# Editing a minibinder against an MmcQ/YjbR family protein

The target is an MmcQ/YjbR family DNA-binding protein from a Planctomycetales bacterium.

Target sequence: MADFGFVRNFALSLPNARERSCYGTPAFYVGRTLFARFLNDGDSIVVKIDERDRERRMAADPQVFSVTDHYLNYPMMIVRLSAVDDDDLQELLRDACKVAAS

Starting binder sequence: MSKEEIEKLIKKAEKRLNRKLKEYGLSQYKIYIEDDKENERVILIVVDENGKEVARDILPYDEAVEVFKDEGKEERNQFYNLMAQIPP

Backbone model:
């Protein structure tokens, strides 16, 4: 099971990724584009993701992947760290970083 | 860029960002851009219907100029960055 420490270390290993504190929680950027951040619940992150991939992920694992109403119209998804597969989490973070870099 | 130019820039940007909130169906929130002249930076703040701060970001003036110089990709990305901070 991944935790915030694992997420931080992995995100910072990605190309050109840097960390900023956003509203008291860590966030990860390429340039000025946020690709991931921690939520205040101690168990969740938000990742940048396109609509098609988000729909696929949420349909397959709705207990792991979700959105709130305010995320519905822009390219972000909530990931529960206690429930997500470690390989899926790494793939999501790599993909988010690639999207932010383009 | 002069401090007067920064003030004009952020007033226009604030208006555009609040228009974008309405376009995204998020009118329960409001965005303020505060000018921290002493530290030569701007502070973006999102509040909810009760006036409670739910998100913020800080941009040095040089970054703010690049982000808000027009209604383009950088400003849209900044909007997404703020929205990503709002608690679910």
């Amino acid at each position: 099971m991944a935790d915030f420490g694992f997420v931080r270390n992995f995100a910072l290993s990605l190309p050109n990724a840097r960390e900023r504190s956003c509203y008291g929680t860590p966030a990860f950027y390429v340039g000025r584009t946020l690709f991931a951040r921690f939520l205040n619940d101690g168990d969740s992150i938000v990742v940048k993701i396109d609509e098609r991939d988000r729909e696929r992920r949420m349909a397959a694992d709705p207990q792991v992947f979700s959105v709130t109403d305010h995320y519905l119209n822009y390219p972000m998804m909530i990931v529960r760290l206690s429930a997500v597969d470690d390989d899926d989490l790494q793939e999501l973070l790599r993909d988010a970083c690639k999207v932010a870099a383009s | 860029m002069s401090k007067e130019e920064i003030e004009k820039l952020i007033k226009k940007a604030e208006k555009r960002l609040n228009r974008k909130l309405k376009e995204y169906g998020l009118s329960q929130y409001k965005i303020y851009i505060e000018d921290d002249k002493e530290n030569e930076r701007v502070i973006l703040i999102v509040v909810d219907e009760n006036g409670k701060e739910v998100a913020r970001d800080i941009l040095p003036y040089d970054e703010a100029v690049e982000v808000f110089k027009d209604e383009g990709k950088e400003e849209r990305n900044q909007f997404y960055n703020l929205m990503a901070q709002i608690p679910p």

Every structure here is a computed model of target and binder together, and every binding outcome is a prediction, not a measurement.

1. Binder N77, in helix 3, hydrogen-bonds to target T33. Does N77→D help or hurt predicted binding? Neither. Aspartate makes the same bond, probably because the similarly sized side chains can both accept a hydrogen bond from threonine. The starting design remains the current lead.

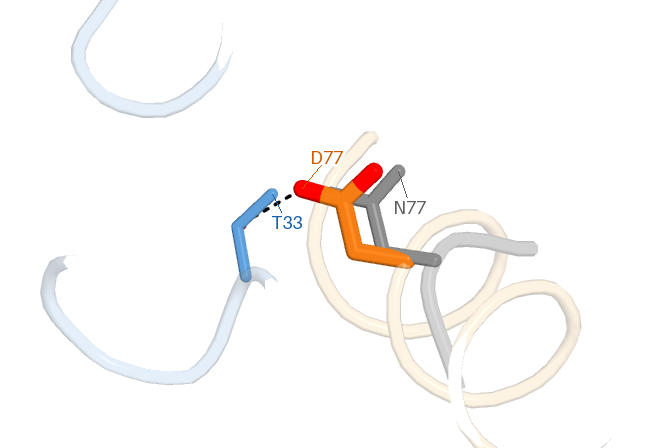
N77→D beside target T33, with the old side chain gray, the new one orange and the target residue blue. Only one of the repeated predictions is pictured each time, with dashes for its possible hydrogen bonds; some don't hold up in repeat predictions, and the text doesn't count them.

2. Binder L59, in strand 3, has no lasting target contact. In the binder's tail, I86 rests against target H70 and makes a backbone hydrogen bond to it, while P87 only grazes it. For predicted binding, is the variant with L59→Y, I86→N and P87→S an upgrade or a downgrade? A downgrade. It cannot be placed reliably on the target. Polar residues may weaken the tail's packing, but the edits cannot be judged separately.

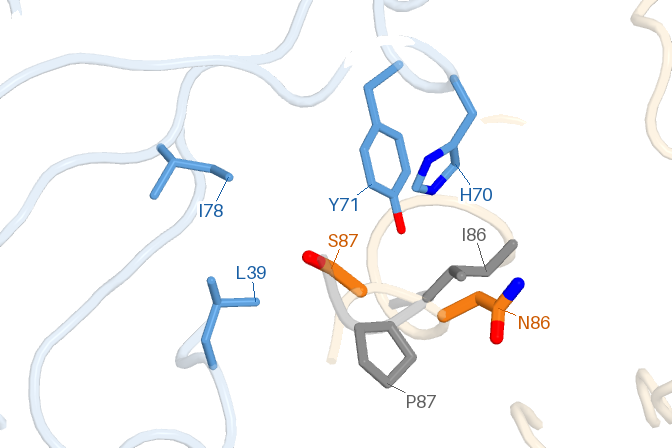
I86→N and P87→S with target L39, H70, Y71 and I78.

3. In binder strand 3, A55 brushes target Y23 and R56 lies against it, while E63 in helix 2 just reaches target R32. Would a variant with A55→I, R56→G and E63→Q be preferred over the current lead? No, the lead is predicted to bind better. The model finds no dependable bound arrangement. Glycine removes the side chain that meets the tyrosine and may loosen the strand, though either other edit could contribute.

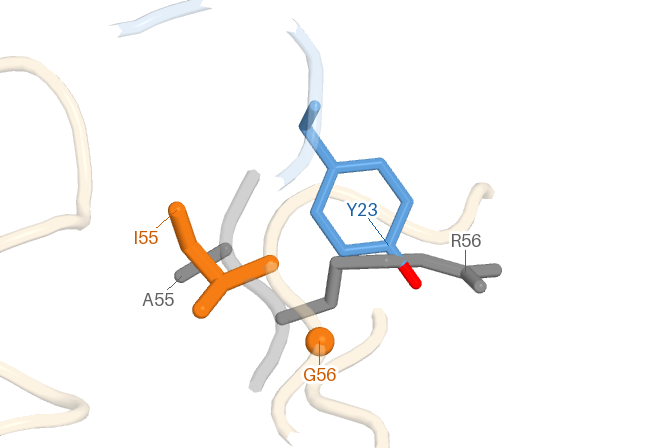
R56→G and A55→I near target Y23.

4. Binder L26, in the loop after helix 1, leans on target H70. Does L26→P help or hurt predicted binding? It helps, and this variant becomes the current lead. Proline has no steady target contact here, but binder F79 now meets target Y74 and binder I86 gains a backbone hydrogen bond to target Y71. Binder M83 moves its backbone bond from target Y74 to H70. Proline restricts the backbone, so a stiffer loop may seat helix 3 and the tail better.

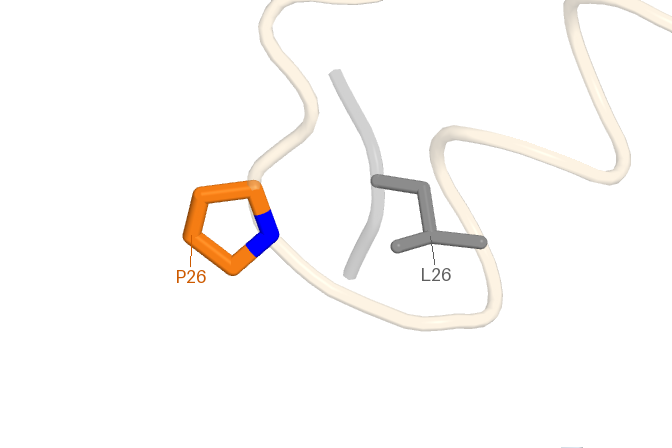
L26→P, with the earlier binder superimposed on the new pose.

5. Binder loop residue E53 hydrogen-bonds to and lies against target Y23, which V54 in strand 3 skims. In binder helix 3, N81 hydrogen-bonds to the backbone of target R32 and L34. Is combining E53→F, V54→N and N81→H a predicted upgrade or downgrade? A large downgrade. No reliable complex emerges. A bulkier histidine may be unable to reproduce the amide's fit to the target backbone, and phenylalanine lacks glutamate's hydrogen-bonding groups, but neither explanation is tested alone.

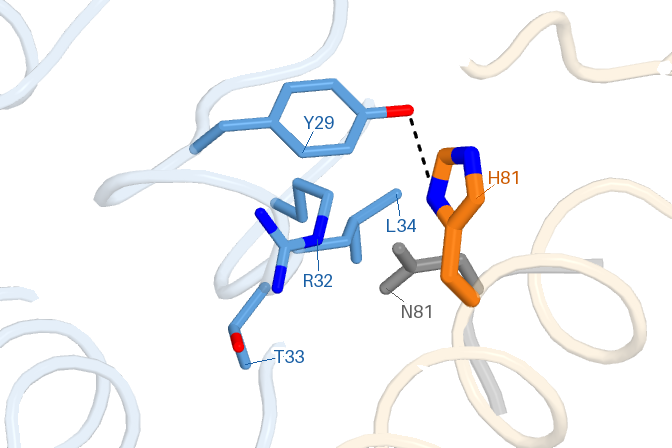
N81→H among target Y29, R32, T33 and L34.

6. Binder M83, in helix 3, sits against target H70 and Y74, with a backbone hydrogen bond to H70. Would the M83→E variant be preferred for engaging the target? No, the current lead binds better in the prediction. Glutamate hydrogen-bonds to H70 and still meets Y74, while binder N81 gains packing with target T33 and binder I86 a backbone bond to target R37. The cost of partly burying a charge among aromatic rings probably outweighs these additions.

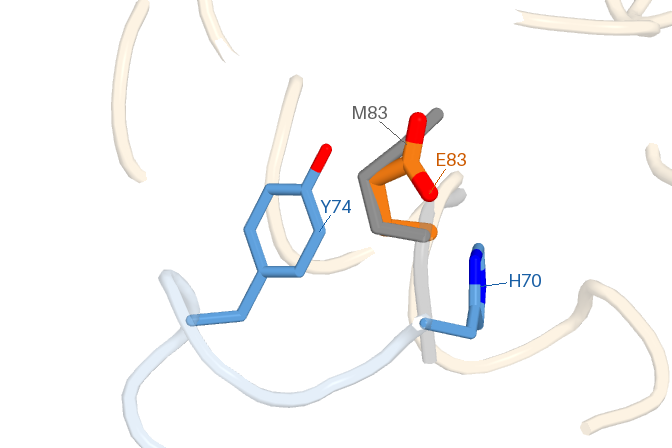
M83→E beside target H70 and Y74.

7. Binder K73, in helix 3, hydrogen-bonds to the backbone of target S102. Does K73→H help or hurt modelled binding? It helps, and the edit joins the current lead. Histidine makes no persistent target contact, so the contacts do not explain the gain. They do suggest that the lysine's bond is dispensable.

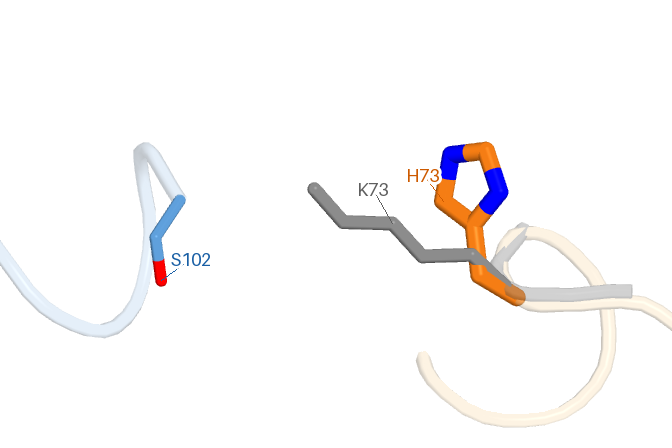
K73→H near target S102.

8. Binder Y24, in helix 1, lies against target N73 and Y74, with a backbone hydrogen bond to N73. Binder R56 now only grazes target Y23, and binder F79, in helix 3, meets target Y74. For predicted binding, is the variant with Y24→H, R56→L and F79→M an upgrade or a downgrade? A downgrade. H24 and M79 keep the old contacts, and L56 gains packing and a backbone bond with Y23. Binder Q85 adds a backbone bond to target R37, while binder P88 leaves target T68. The original rings may fit Y74 better, but no single edit can be blamed.

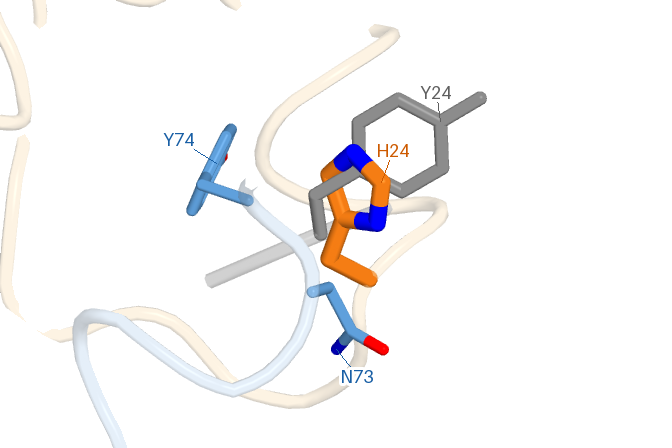
Y24→H beside target N73 and Y74.

9. Binder V67, in helix 2, rests against target R32. Would the V67→D variant be preferred over the current lead? No, the lead is expected to bind better. Aspartate forms a salt bridge with R32, as does binder E66, and binder E63 packs against it. However, binder E74 loses its own bridge to R32, and binder G25 its backbone bond to target Y74. The added acid may draw the arginine out of a better arrangement, in which valine supports its nonpolar stem.

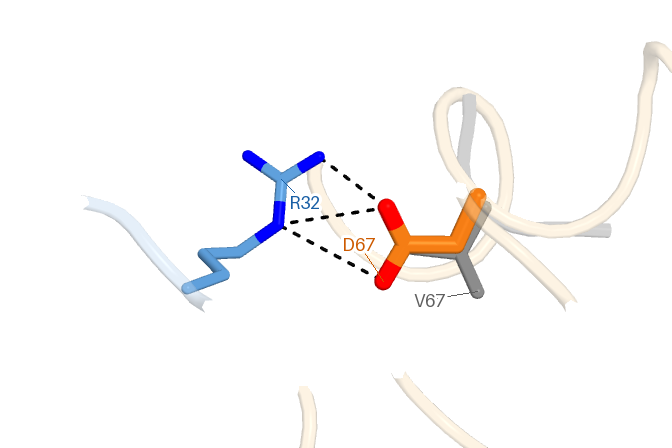
V67→D beside target R32.

10. Binder E74, in helix 3, forms a salt bridge with target R32. Does E74→F help or hurt predicted binding? It hurts. Phenylalanine hardly reaches the arginine, although binder Y29 gains contact with target H70. The lost charge pair is the likely cause, consistent with the previous variant, which also loses this bridge.

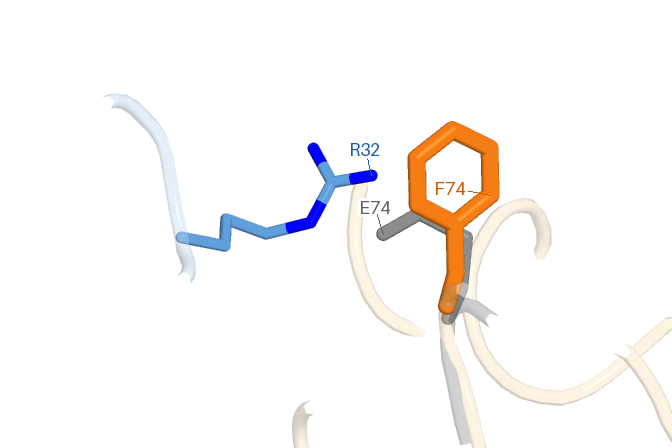
E74→F beside target R32.

11. In the current lead, binder M83 packs only against target Y74. For computed binding, is the M83→I variant an upgrade or a downgrade? An upgrade, and it is carried forward. Isoleucine nestles against target Y71, Y74 and M76. Binder Y80 also reaches M76, and binder Q28 and Y29 engage target H70, though binder N77 loses its bond to target T33. A branched, nonpolar side chain seems to fit this hydrophobic patch better than flexible methionine or charged glutamate.

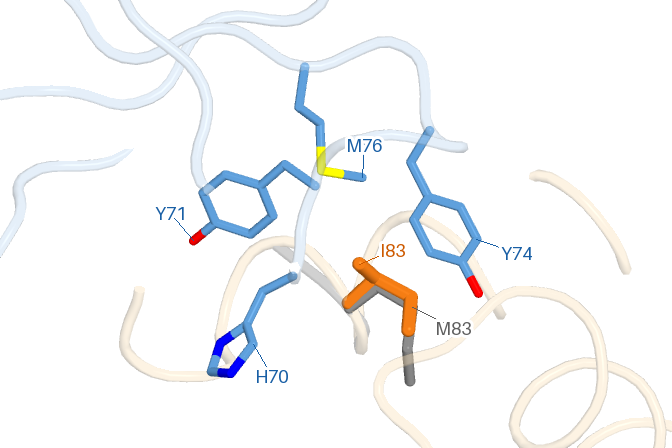
M83→I among target H70, Y71, Y74 and M76.

12. Along binder helix 3, H73 has no stable contact, N77 now only skims target T33 and K48, and Q85 lies against target C22. Would a variant with H73→K, N77→D and Q85→M be preferred? Yes, it is predicted to bind better and becomes the current lead. K73 brushes target T33, A100 and S102, while D77 hydrogen-bonds to and packs against T33. M85 keeps the C22 contact and adds a backbone bond to target R37. At target H70, binder I86 takes over from Q28 and Y29. Methionine plausibly suits the fairly nonpolar cysteine, but the gain belongs to the edits as a group.

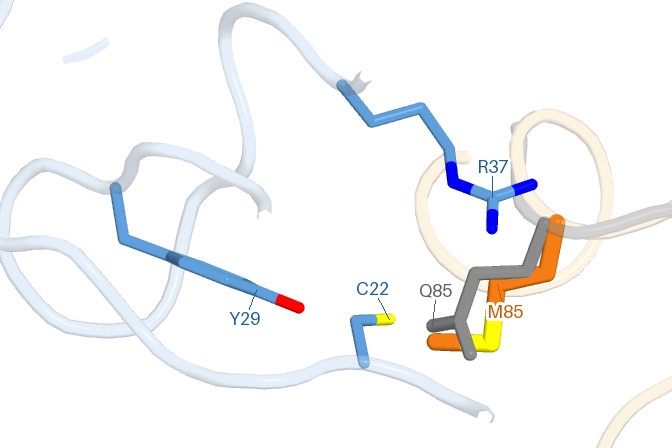
Q85→M with target C22, Y29 and R37.

13. Binder Q78, in helix 3, makes no sustained contact with the target. Does Q78→M help or hurt predicted binding? Neither, so the current lead stays. Methionine also finds no steady partner, and small gains and losses elsewhere appear to cancel. The position probably lies too far outside the interface to matter much.

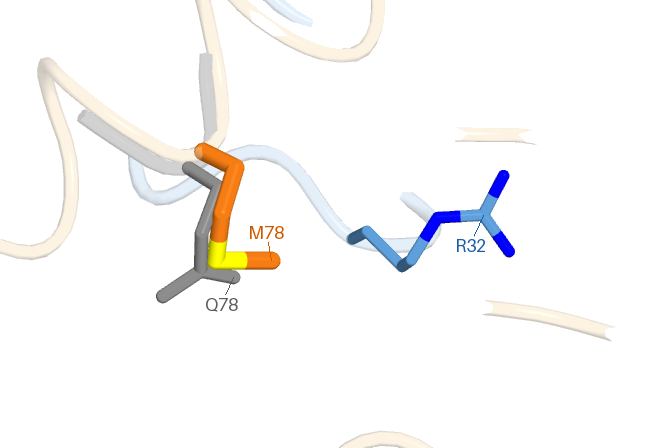
Q78→M near target R32.

14. Binder A84, in helix 3, sits against target L34 and M76 and makes backbone hydrogen bonds to target R37 and Y71. Is the A84→S variant a predicted upgrade or downgrade? Neither; it is a sideways move and is not kept. Serine retains the bonds and the M76 contact but loses L34. It is probably tolerated because it is nearly as small as alanine and the bonds run through the backbone.

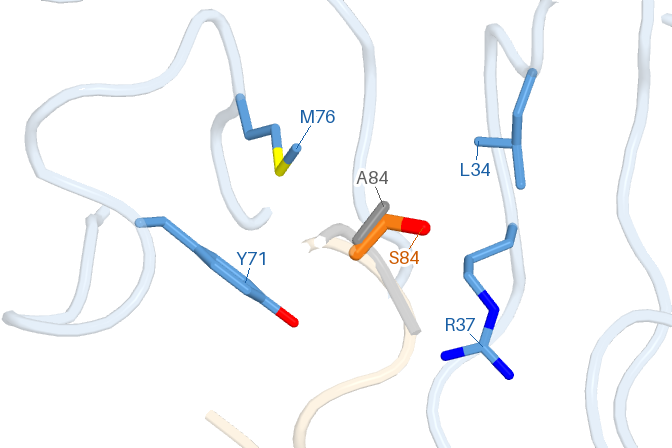
A84→S among target L34, R37, Y71 and M76.

15. Binder V54 and A55, in strand 3, lightly touch target Y23, while binder Q78 has no lasting partner. Would a variant with V54→T, A55→G and Q78→M be preferred over the current lead? Yes, it binds better in the model and takes over. T54 and G55 still only skim Y23, and M78 grazes target R32. Farther off, binder Y24 gains packing with target Y74, and binder Q28 and Y29 return to target H70. Binder E53 loses a hydrogen bond to target Y23, binder A84 its bond to target Y71, and binder Y80 its contact with target M76. Since Q78→M alone changes little, the strand edits probably contribute, perhaps by shifting how the binder sits.

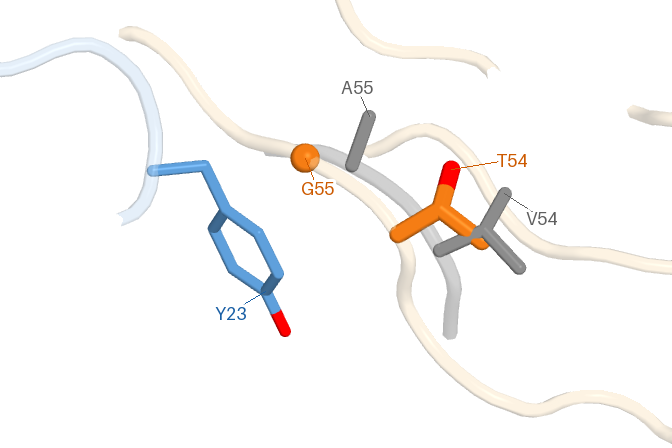
V54→T and A55→G near target Y23.

16. Binder E66, in helix 2, now forms a salt bridge with target R32. Does E66→W help or hurt predicted binding? Neither, and glutamate stays. Tryptophan makes no steady target contact. This bridge appears expendable, perhaps because binder E63 and E74 also pair with the arginine.

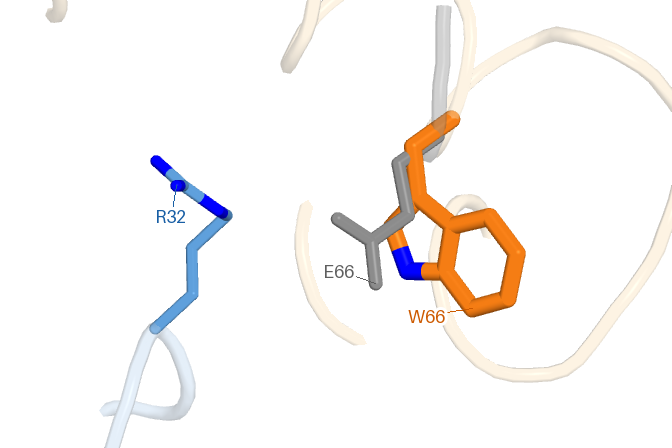
E66→W near target R32.

17. Binder D77 hydrogen-bonds to target T33 and rests against it. For predicted binding, is the D77→N variant an upgrade or a downgrade? Neither; the current lead is unchanged. Asparagine preserves both interactions, although binder E66 loses its bridge to target R32. As in the first variant, charge seems unimportant at this position.

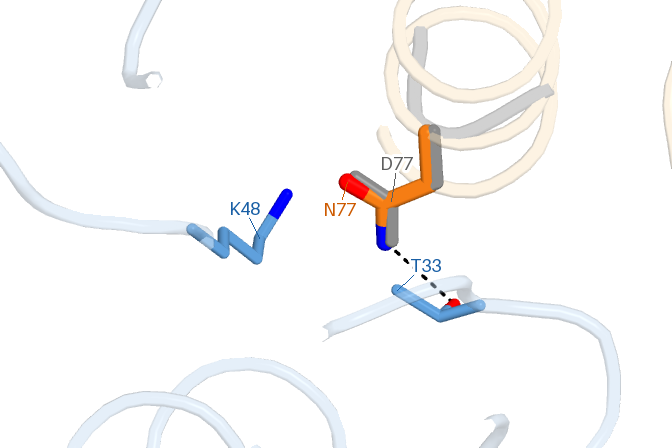
D77→N with target T33 and K48.

18. Binder I83 packs against target Y71, Y74 and M76. Would the I83→V variant be preferred over the current lead? No; neither is predicted to bind better, so isoleucine stays. Valine, shorter by one carbon, loses Y71 but holds Y74 and M76. That much branched, nonpolar packing appears sufficient.

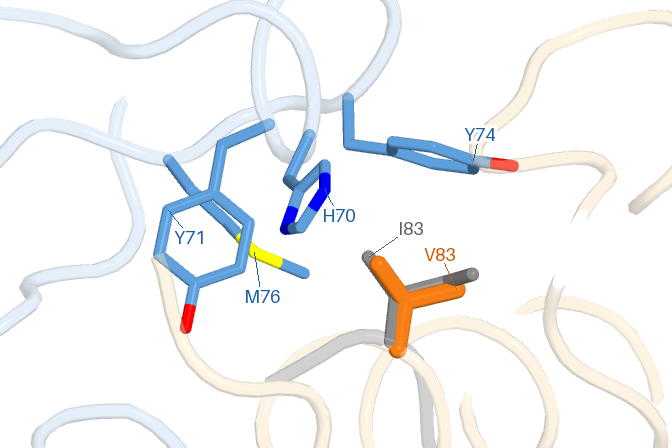
I83→V among target H70, Y71, Y74 and M76.

The best design overall is variant 15, which carries L26→P, V54→T, A55→G, N77→D, Q78→M, M83→I and Q85→M, with position 73 back at lysine. Its interface is modelled with confidence, and it is predicted to bind far better than the starting design.

Final binder sequence: MSKEEIEKLIKKAEKRLNRKLKEYGPSQYKIYIEDDKENERVILIVVDENGKETGRDILPYDEAVEVFKDEGKEERDMFYNLIAMIPP

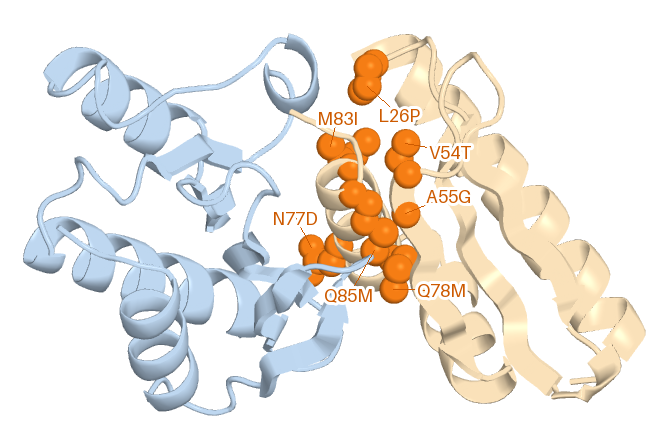
The final complex, with the target pale blue, the binder pale orange and side chains that differ from the start as orange spheres.

The predictions favor an interface carried by binder helix 3 and its tail. Position 83 does best with a branched, nonpolar side chain, isoleucine or valine, against target Y74 and M76. Around it, the binder's aromatic F79 and Y80 meet target Y74, a small alanine or serine fits at 84, and N81 offers its amide to the backbone of target R32 and L34. Nonpolar binder M85 and I86 cover target C22 and H70, respectively. Support for the choices at 79, 81, 85 and 86 comes only from contacts and combined edits, and Y80 is never varied.

Beyond that core, the models favor proline at binder position 26 and, as a group, T54, G55 and M78. Target R32 is best served by an acid at binder position 74 and nonpolar valine at 67, while target T33 accepts either asparagine or aspartate at binder position 77. Binder positions 66 and 78 tolerate the edits tried.

The predictions disfavor an acid at binder position 67 or 83, even though it makes new polar contacts, and the replacement of binder E74 with an aromatic ring. They also suggest caution with combined edits that replace binder R56 or N81 or make the tail more polar.